# Side-chain changes in a nanobody against an MmcQ/YjbR family protein

The starting design was a nanobody (VHH) set against a largely helical face of an MmcQ/YjbR family DNA-binding protein from Bacillota. All structures and binding outcomes here were predicted, and none was checked by experiment.

Target sequence, possibly one domain of the protein: MLRHRHNRKWFAVVMEVPRCKLHLEGEGTVDVLNLKCEPLMIGPLRHEPGVLPAYHMNKEHWITILLDSPFPPETIRSLLDLSFDLTR

Starting nanobody: EVQLVESGGGLVQPGGSLRLSCAASGRTSSIRKMAWFRQAPGQEREFVAGILVSAGFTLYADSVRGRFTNSRDNSKNTLYLQMNSLRAEDTAVYYCAARARYDPNIPYSDEDGYYWGQGTLVTVSS

Predicted structure:
Amino acid sequence: MLRHRHNRKWFAVVMEVPRCKLHLEGEGTVDVLNLKCEPLMIGPLRHEPGVLPAYHMNKEHWITILLDSPFPPETIRSLLDLSFDLTR
Amino acid sequence: EVQLVESGGGLVQPGGSLRLSCAASGRTSSIRKMAWFRQAPGQEREFVAGILVSAGFTLYADSVRGRFTNSRDNSKNTLYLQMNSLRAEDTAVYYCAARARYDPNIPYSDEDGYYWGQGTLVTVSS
Repeated sequence: MLRHRHNRKWFAVVMEVPRCKLHLEGEGTVDVLNLKCEPLMIGPLRHEPGVLPAYHMNKEHWITILLDSPFPPETIRSLLDLSFDLTR
Repeated sequence: EVQLVESGGGLVQPGGSLRLSCAASGRTSSIRKMAWFRQAPGQEREFVAGILVSAGFTLYADSVRGRFTNSRDNSKNTLYLQMNSLRAEDTAVYYCAARARYDPNIPYSDEDGYYWGQGTLVTVSS
């Protein structure tokens, strides 16, 4: 879990989540990353493979990314940077 | 600061195509995201398409997915919107917007840290 030192707000949350809690097929758990996003990006992002509605975070301001997915790592880095800026 | 100038709007028949351009100047190295928004008379401004600059990753509103293509020429700091299969409902003023890296010493132009262009009118009519 990553948060800003100065205001203690979270900007990135890594979790191990049972697949059934994410409505995924199969048994066991998956690793996910929760990131804060502008509301305008959430709908478009959820069209991408590996992006889910936010798990345990406000769905209007957060998304959940499956780390074992085809979602591009470079894009994750860009979204992480944006989440950091949004929460400052 | 960042300045944005849109161009390429005009009158086009339904089913036609237009290409919009948005030239960015100023602190262009600080730009993290660029986007197109549009606003029809009496409507709220709505997101059309966006790009995460460093990743080159593009995003689209449902209403334009498959018809519009967003792209960026990094060497010219210019964002393009290729609009195909235009419909009357696409009639609007199209705005370019950019979100820069947060800097506590530089005030943003609006609540979400976006810089905005003046807009270019697109009319889709028979």

Numbering is sequential along each chain and follows no antibody scheme. In the starting model, the binder's CDR2 lay across the middle of the site, with L52 against target S78 and L79, F57 among E48, F71, P72 and T75, and L59 over M41, P44 and L45. Framework residues F37 and F47 covered target L40, while D62 and R65 met target H47. In CDR1, R32 and K33 formed salt bridges with target D85 and E38, respectively. In CDR3, Y102 leaned on target R88 and Y114 hydrogen-bonded to target E38.

Each trial was made from, and compared with, the best design up to that point, called the template.

## Trial 1: K33→F + F57→H

K33→F + F57→H was predicted to be beneficial and became the template. F33 gave up the lysine's salt bridge to target E38 but kept M41 and reached L40 and L82, a nonpolar patch suited to an aromatic ring. H57 lost target F71, stayed against E48, P72 and T75, and added hydrogen bonds to E48 and T75, which a phenyl ring cannot make. Elsewhere, the backbone of binder A55 gained a hydrogen bond to target S78, and binder R32 lost its bridge to D85. Either change, or both, could have produced the gain.

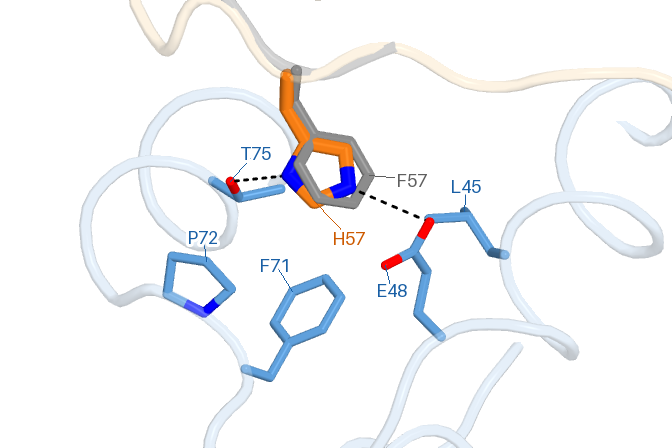
F57→H beside target E48, F71, P72 and T75, with the old side chain in gray, the new one in orange and target residues in blue. Only one of the repeated predictions is pictured each time, with dashes for its possible hydrogen bonds; the discussion ignores those that don't recur across predictions.

## Trial 2: L52→I

With L52→I, computed binding went down sharply. Leucine had rested on target S78 and L79, whereas isoleucine met M41 and L79. Binder F33 and F47 both lost target L40, and binder R65 lost target H47. Since the two side chains are equal in size, shape was the likely cause: branching next to the backbone may have shifted how the binder sat.

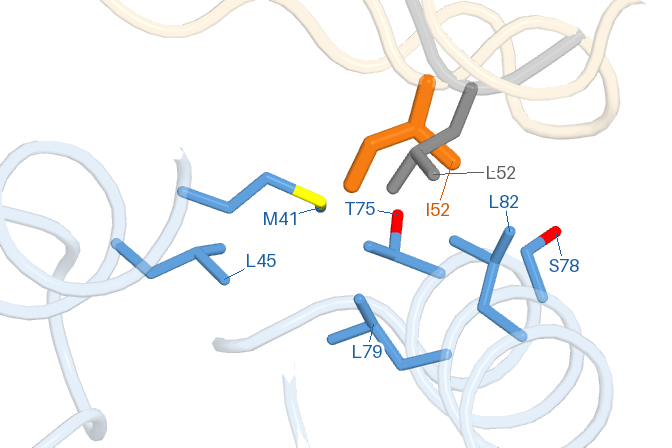
L52→I among target M41, S78, L79 and L82.

## Trial 3: F33→W + T58→M + L59→V

The design with F33→W + T58→M + L59→V was expected to be a much weaker binder. In the template, F33 covered target L40, M41 and L82, L59 lay on P44 and L45, and T58 only grazed E48. The variant could not be placed reliably on the target, so no new contacts could be read. Tryptophan may have been too bulky or valine too short, but neither was tested alone.

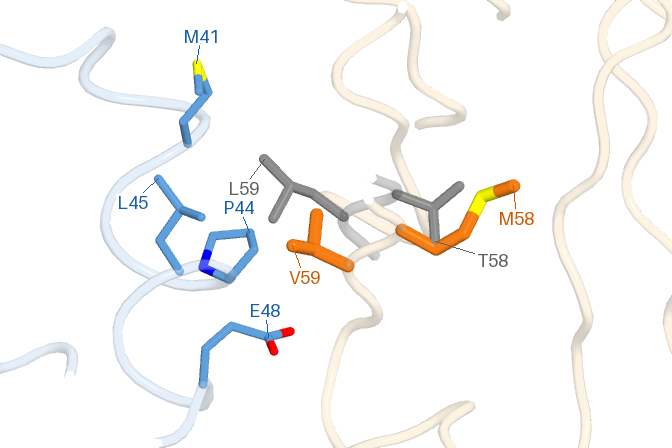
L59→V and T58→M near target M41, P44, L45 and E48.

## Trial 4: R32→Y + L59→M

R32→Y + L59→M was predicted to be strongly deleterious. R32 had only brushed target L82, while L59 sat against P44 and L45. No dependable model of the new complex emerged. As in trial 3, L59 had been replaced, which hinted that leucine suited this helix, although the accompanying changes left that uncertain.

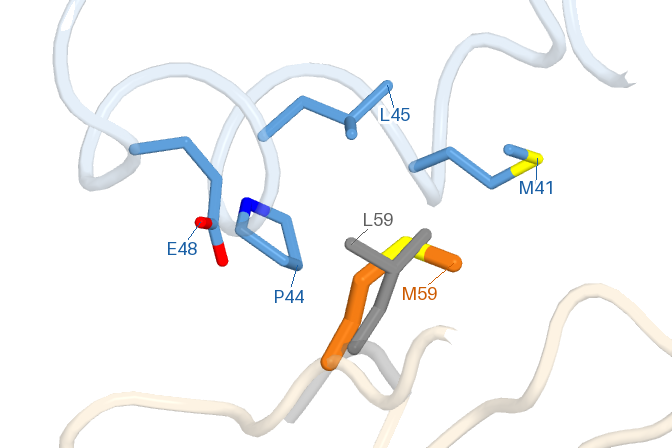
L59→M facing target M41, P44, L45 and E48.

## Trial 5: S54→T + Y102→L

Computed binding fell steeply with S54→T + Y102→L. S54 had hydrogen-bonded to target S78, and Y102 had lain against D85 and R88, with a backbone hydrogen bond to D85. The variant's position on the target was too uncertain to show whether the added methyl group or the missing ring was responsible.

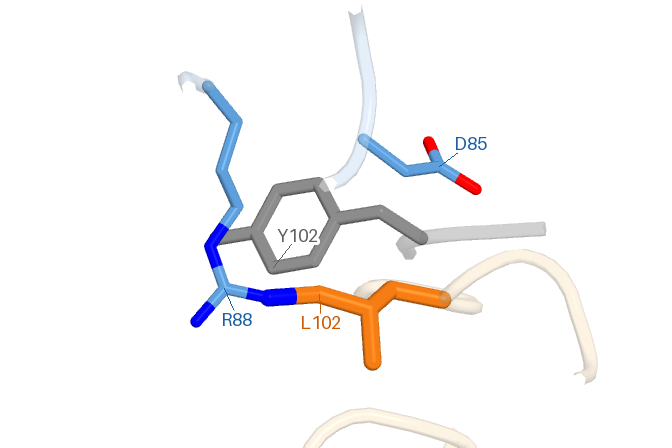
Y102→L next to target D85 and R88.

## Trial 6: R32→L

R32→L was expected to give a stronger binder and was carried forward. Where arginine had made only marginal contact with target L82, leucine settled against both L82 and D85. Binder R99 also gained contact with L82 and a salt bridge to D85, although binder Y102 no longer rested against D85. A compact nonpolar side chain probably fitted beside L82 better and may have left room for R99 to pair with the aspartate.

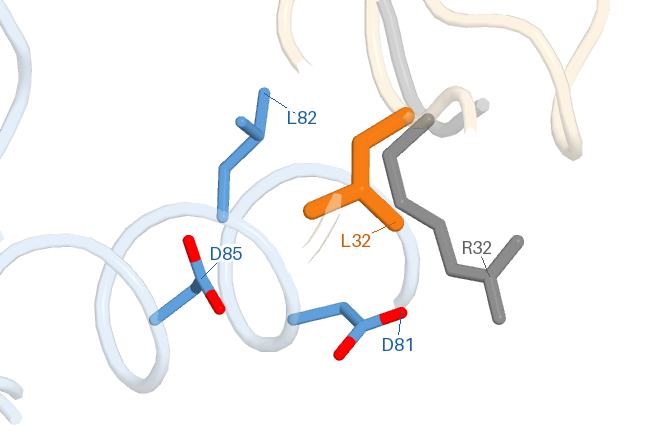
R32→L alongside target D81, L82 and D85.

## Trial 7: L32→R + A55→S + H57→F

The prediction for L32→R + A55→S + H57→F was a much weaker binder. The restored R32 formed a salt bridge with target D81 in place of leucine's contacts with L82 and D85, and binder R99 lost its bridge to D85. F57 kept the histidine's neighbors but lacked its hydrogen bonds to target E48 and T75. S55 sat much as alanine had, against target E74 and T75 and bonded to S78. The two reversions were therefore the likelier causes, and the new salt bridge did not offset the loss.

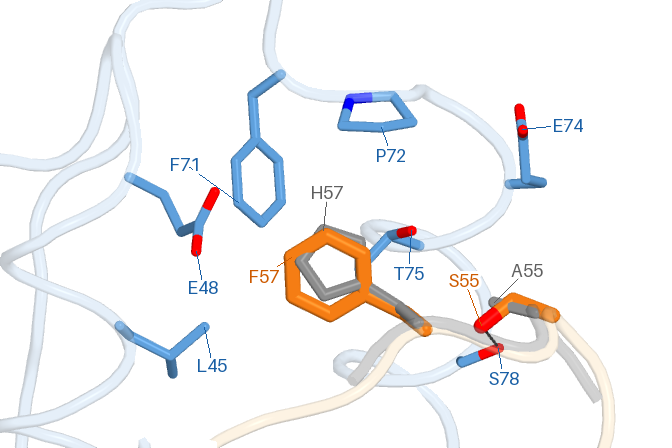
H57→F and A55→S with target E48, P72, E74, T75 and S78.

## Trial 8: R99→L

R99→L lowered computed binding by a large margin. Leucine preserved the contact with target L82 but could not replace arginine's salt bridges to E38 and D85. Binder F33 and F47 also came away from target L40, and binder H57 fitted less closely against E48. Between these acidic residues, positive charge appeared to matter more than nonpolar surface.

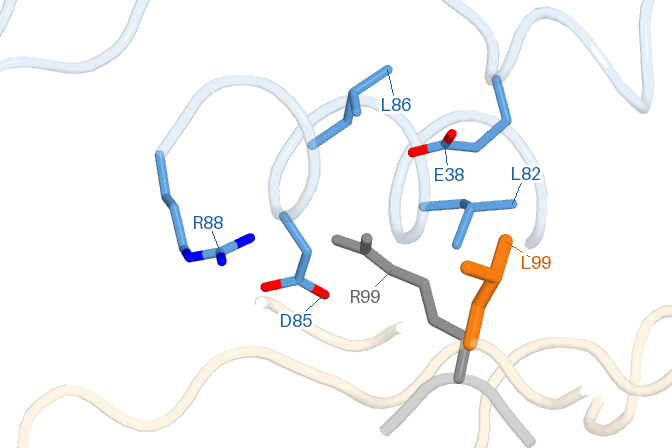
R99→L amid target E38, L82, D85 and L86.

## Trial 9: Y102→F

Y102→F was predicted to be neutral, and the template kept its tyrosine. Phenylalanine made the same contact with target R88 and the same hydrogen bond to D85, which came from the binder's backbone. The tyrosine hydroxyl thus seemed dispensable.

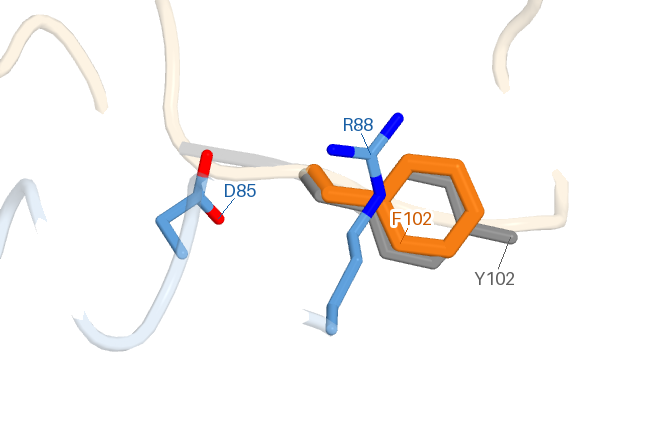
Y102→F beside target D85 and R88.

## Trial 10: F33→I

Computed binding went down with F33→I. Isoleucine still reached target M41 and L82 but touched E38 instead of L40. Binder L32 and R99 lost target L82, and binder F47 lost L40. Nonpolar character alone was apparently insufficient, and the broad ring may have spanned the patch in a way that also supported its neighbors.

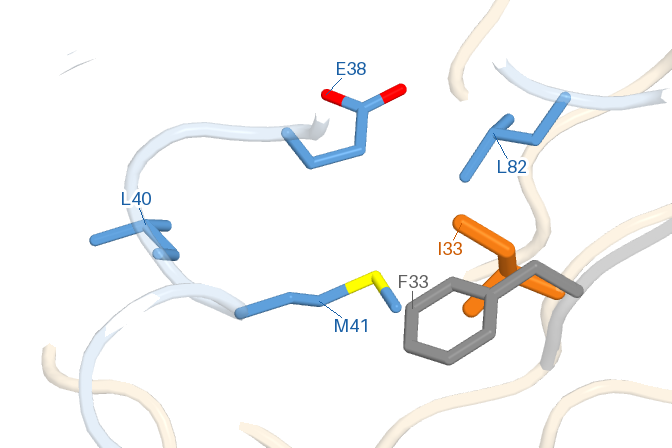
F33→I among target E38, L40, M41 and L82.

## Trial 11: H57→D + R99→I + Y114→M

H57→D + R99→I + Y114→M was predicted to be highly deleterious. It removed the side chains behind the hydrogen bonds from H57 to target E48 and T75, the salt bridges from R99 to E38 and D85, and the hydrogen bond from Y114 to E38. No credible bound arrangement was found. Adding a negative charge and removing a positive one plausibly suited this acidic surface poorly.

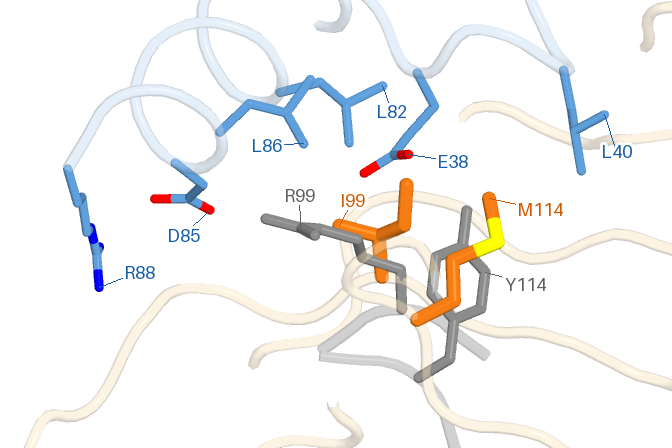
R99→I and Y114→M near target E38, L40, L82 and D85.

## Trial 12: L32→V

The L32→V variant was expected to be a far weaker binder. Valine kept target L82 but fell short of D85. Binder F33 and R99 lost their contacts with L82, and binder L52 lost target S78. Leucine's extra length seemed important both for its own contacts and for the fit around it.

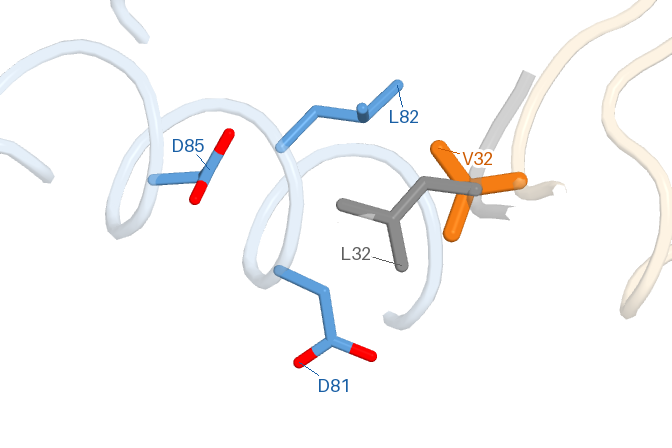
L32→V next to target D81, L82 and D85.

## Trial 13: A100→V + S109→F + D110→P

With A100→V + S109→F + D110→P, computed binding went up, and all three CDR3 changes entered the template. Position 100 only skimmed target D85 before and after, and positions 109 and 110 had no persistent contact with the target. Binder F33 and R99 even lost target L82. The contacts did not explain the gain. An effect on the loop's shape or stiffness was possible but unproven.

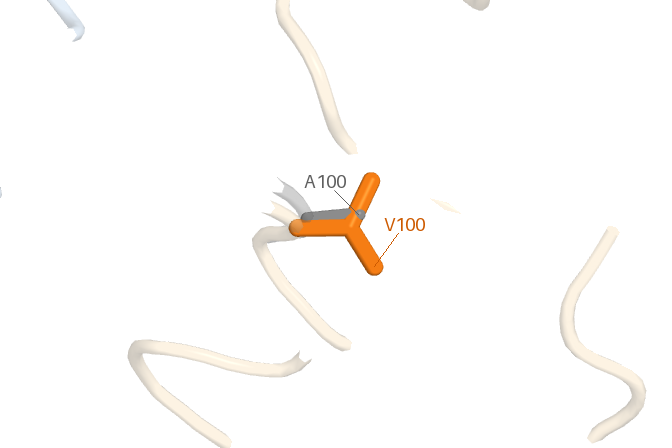
A100→V, with no target residue near enough to be drawn.

## Trial 14: L52→A + Y102→I + Y114→N

A much weaker binder was expected from L52→A + Y102→I + Y114→N. In the template, L52 met target S78 and L79, Y102 met D85 and R88, and Y114 met E38. The variant had no trustworthy placement on the target. Shrinking these side chains probably removed support at separate parts of the site, but their individual shares were unknown.

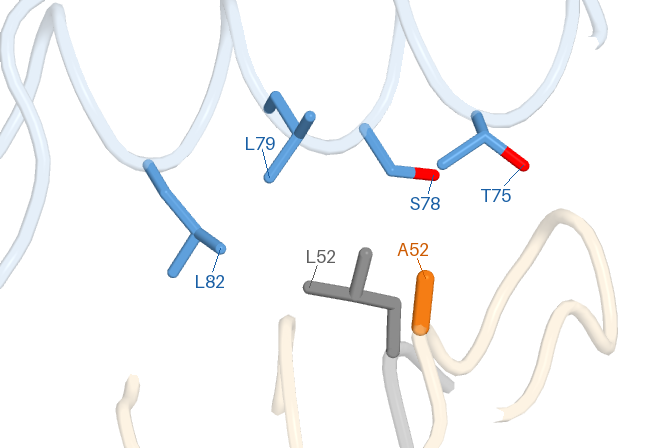
L52→A facing target T75, S78, L79 and L82.

## Trial 15: L52→V

L52→V was predicted to be deleterious. Leucine's close fit against target S78 and L79 gave way to glancing contacts with these residues and M41. The backbone of binder A55 lost its hydrogen bond to S78, and a new contact between binder Y114 and target L40 did not compensate. Together with trial 2, this suggested that the site preferred leucine's shape to side chains that branch next to the backbone.

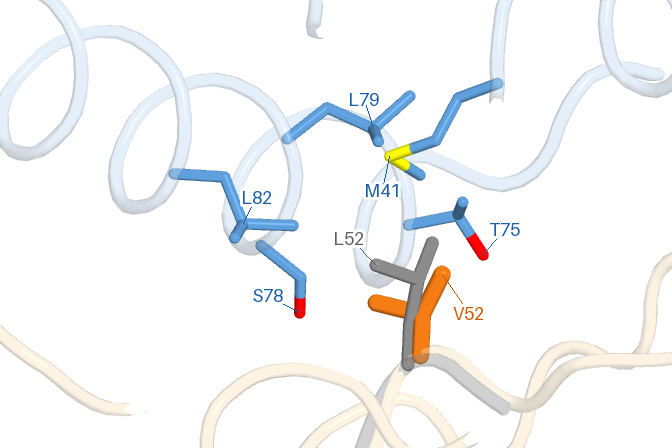
L52→V among target M41, S78, L79 and L82.

## Trial 16: F33→K + M34→Q + H57→F

F33→K + M34→Q + H57→F reduced computed binding. K33 recovered the salt bridge to target E38 but lost L40, while F57 met target F71 instead of P72 and made no hydrogen bonds to E48 or T75. Position 34 stayed out of regular contact with the target. Binder F47 also lost target P44, and binder D62 sat less closely against target H47. The result agreed with trial 1, again without separating positions 33 and 57.

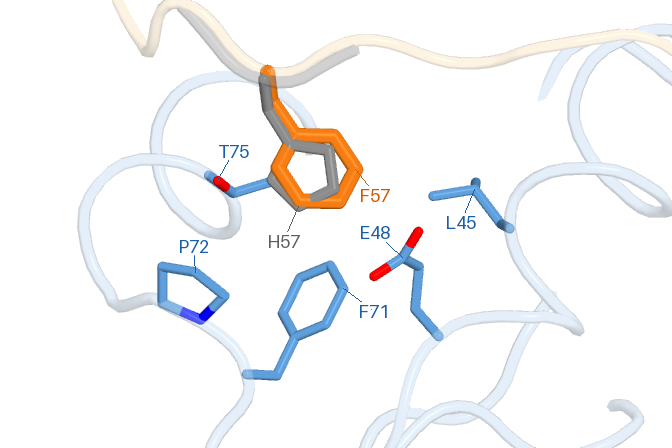
H57→F beside target E48, F71, P72 and T75.

## Trial 17: S54→R + E111→D

Computed binding was essentially unchanged by S54→R + E111→D, and the template was retained. S54 by now made only faint contact with target S78. Arginine lay along target R77 and S78 and formed a salt bridge with D81, but also brought its positive charge close to R77, so attraction and repulsion may have canceled. Position 111 had no lasting target contact in either form, and binder F33 regained target L82.

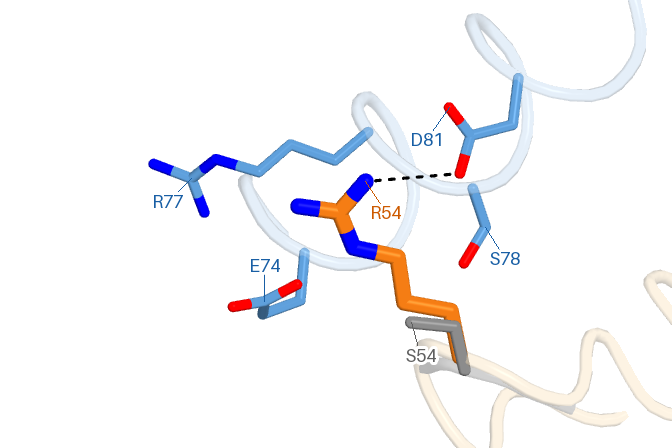
S54→R with target E74, R77, S78 and D81.

## Trial 18: L32→S + Y102→L + Y114→H

L32→S + Y102→L + Y114→H was predicted to be severely deleterious. S32 lost target D85 and scarcely reached L82, L102 lost both D85 and R88, and H114 stayed against E38 without the tyrosine's hydrogen bond. Binder R99 lost its bridge to D85, and framework F47 and R65 lost target L40 and H47, respectively. Much of the loss centered on target D85, though no single change could be blamed.

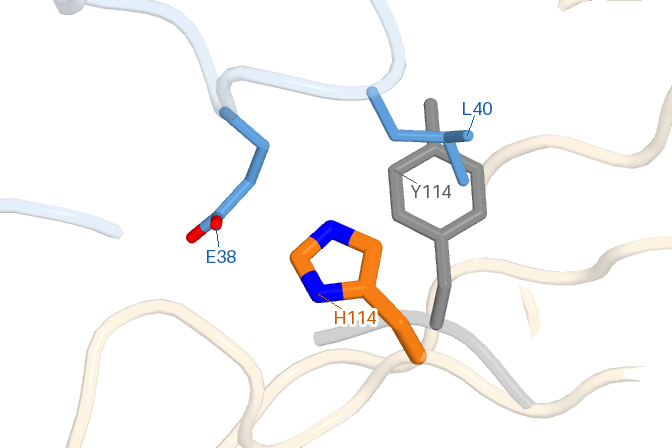
Y114→H near target E38 and L40, with the old binder superimposed on the new pose.

## The final design

The best design was the template from trial 13, which carried R32→L + K33→F + F57→H + A100→V + S109→F + D110→P. It was expected to be a much stronger binder than the starting design, and its interface was predicted with confidence.

Final nanobody: EVQLVESGGGLVQPGGSLRLSCAASGRTSSILFMAWFRQAPGQEREFVAGILVSAGHTLYADSVRGRFTNSRDNSKNTLYLQMNSLRAEDTAVYYCAARVRYDPNIPYFPEDGYYWGQGTLVTVSS

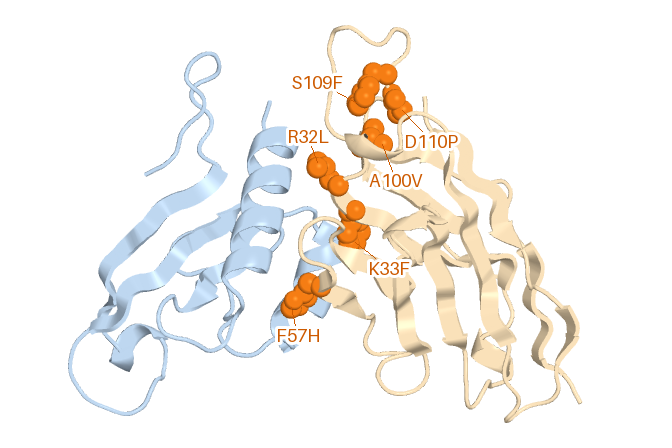
The final complex, with the target in pale blue, the binder in pale orange and the side chains that differ from the start as orange spheres.

## What the target wants from a binder

The predictions favored closely fitted nonpolar side chains over target L40, M41, P44, L45, L79 and L82. Single changes supported leucine at binder positions 32 and 52 and phenylalanine at 33. Binder F37, F47 and L59 completed this surface, although none was varied alone.

Around that core, the predictions favored partners for the target's acidic residues. The clearest was binder R99, bridging E38 and D85. Binder H57, bonded to E48 and T75, and Y114, bonded to E38, were varied only in combinations, while the final model's salt bridge from binder R101 to D81 went untested. At binder position 102, either tyrosine or phenylalanine served against target R88.

The predictions argued against treating nonpolar residues as interchangeable: isoleucine at binder position 33 or 52 and valine at 32 or 52 all lowered computed binding, as did replacing the charged R99 with leucine. Nor was a new salt bridge enough, since designs that gained one at binder position 32, 33 or 54 were predicted to bind no better than their templates.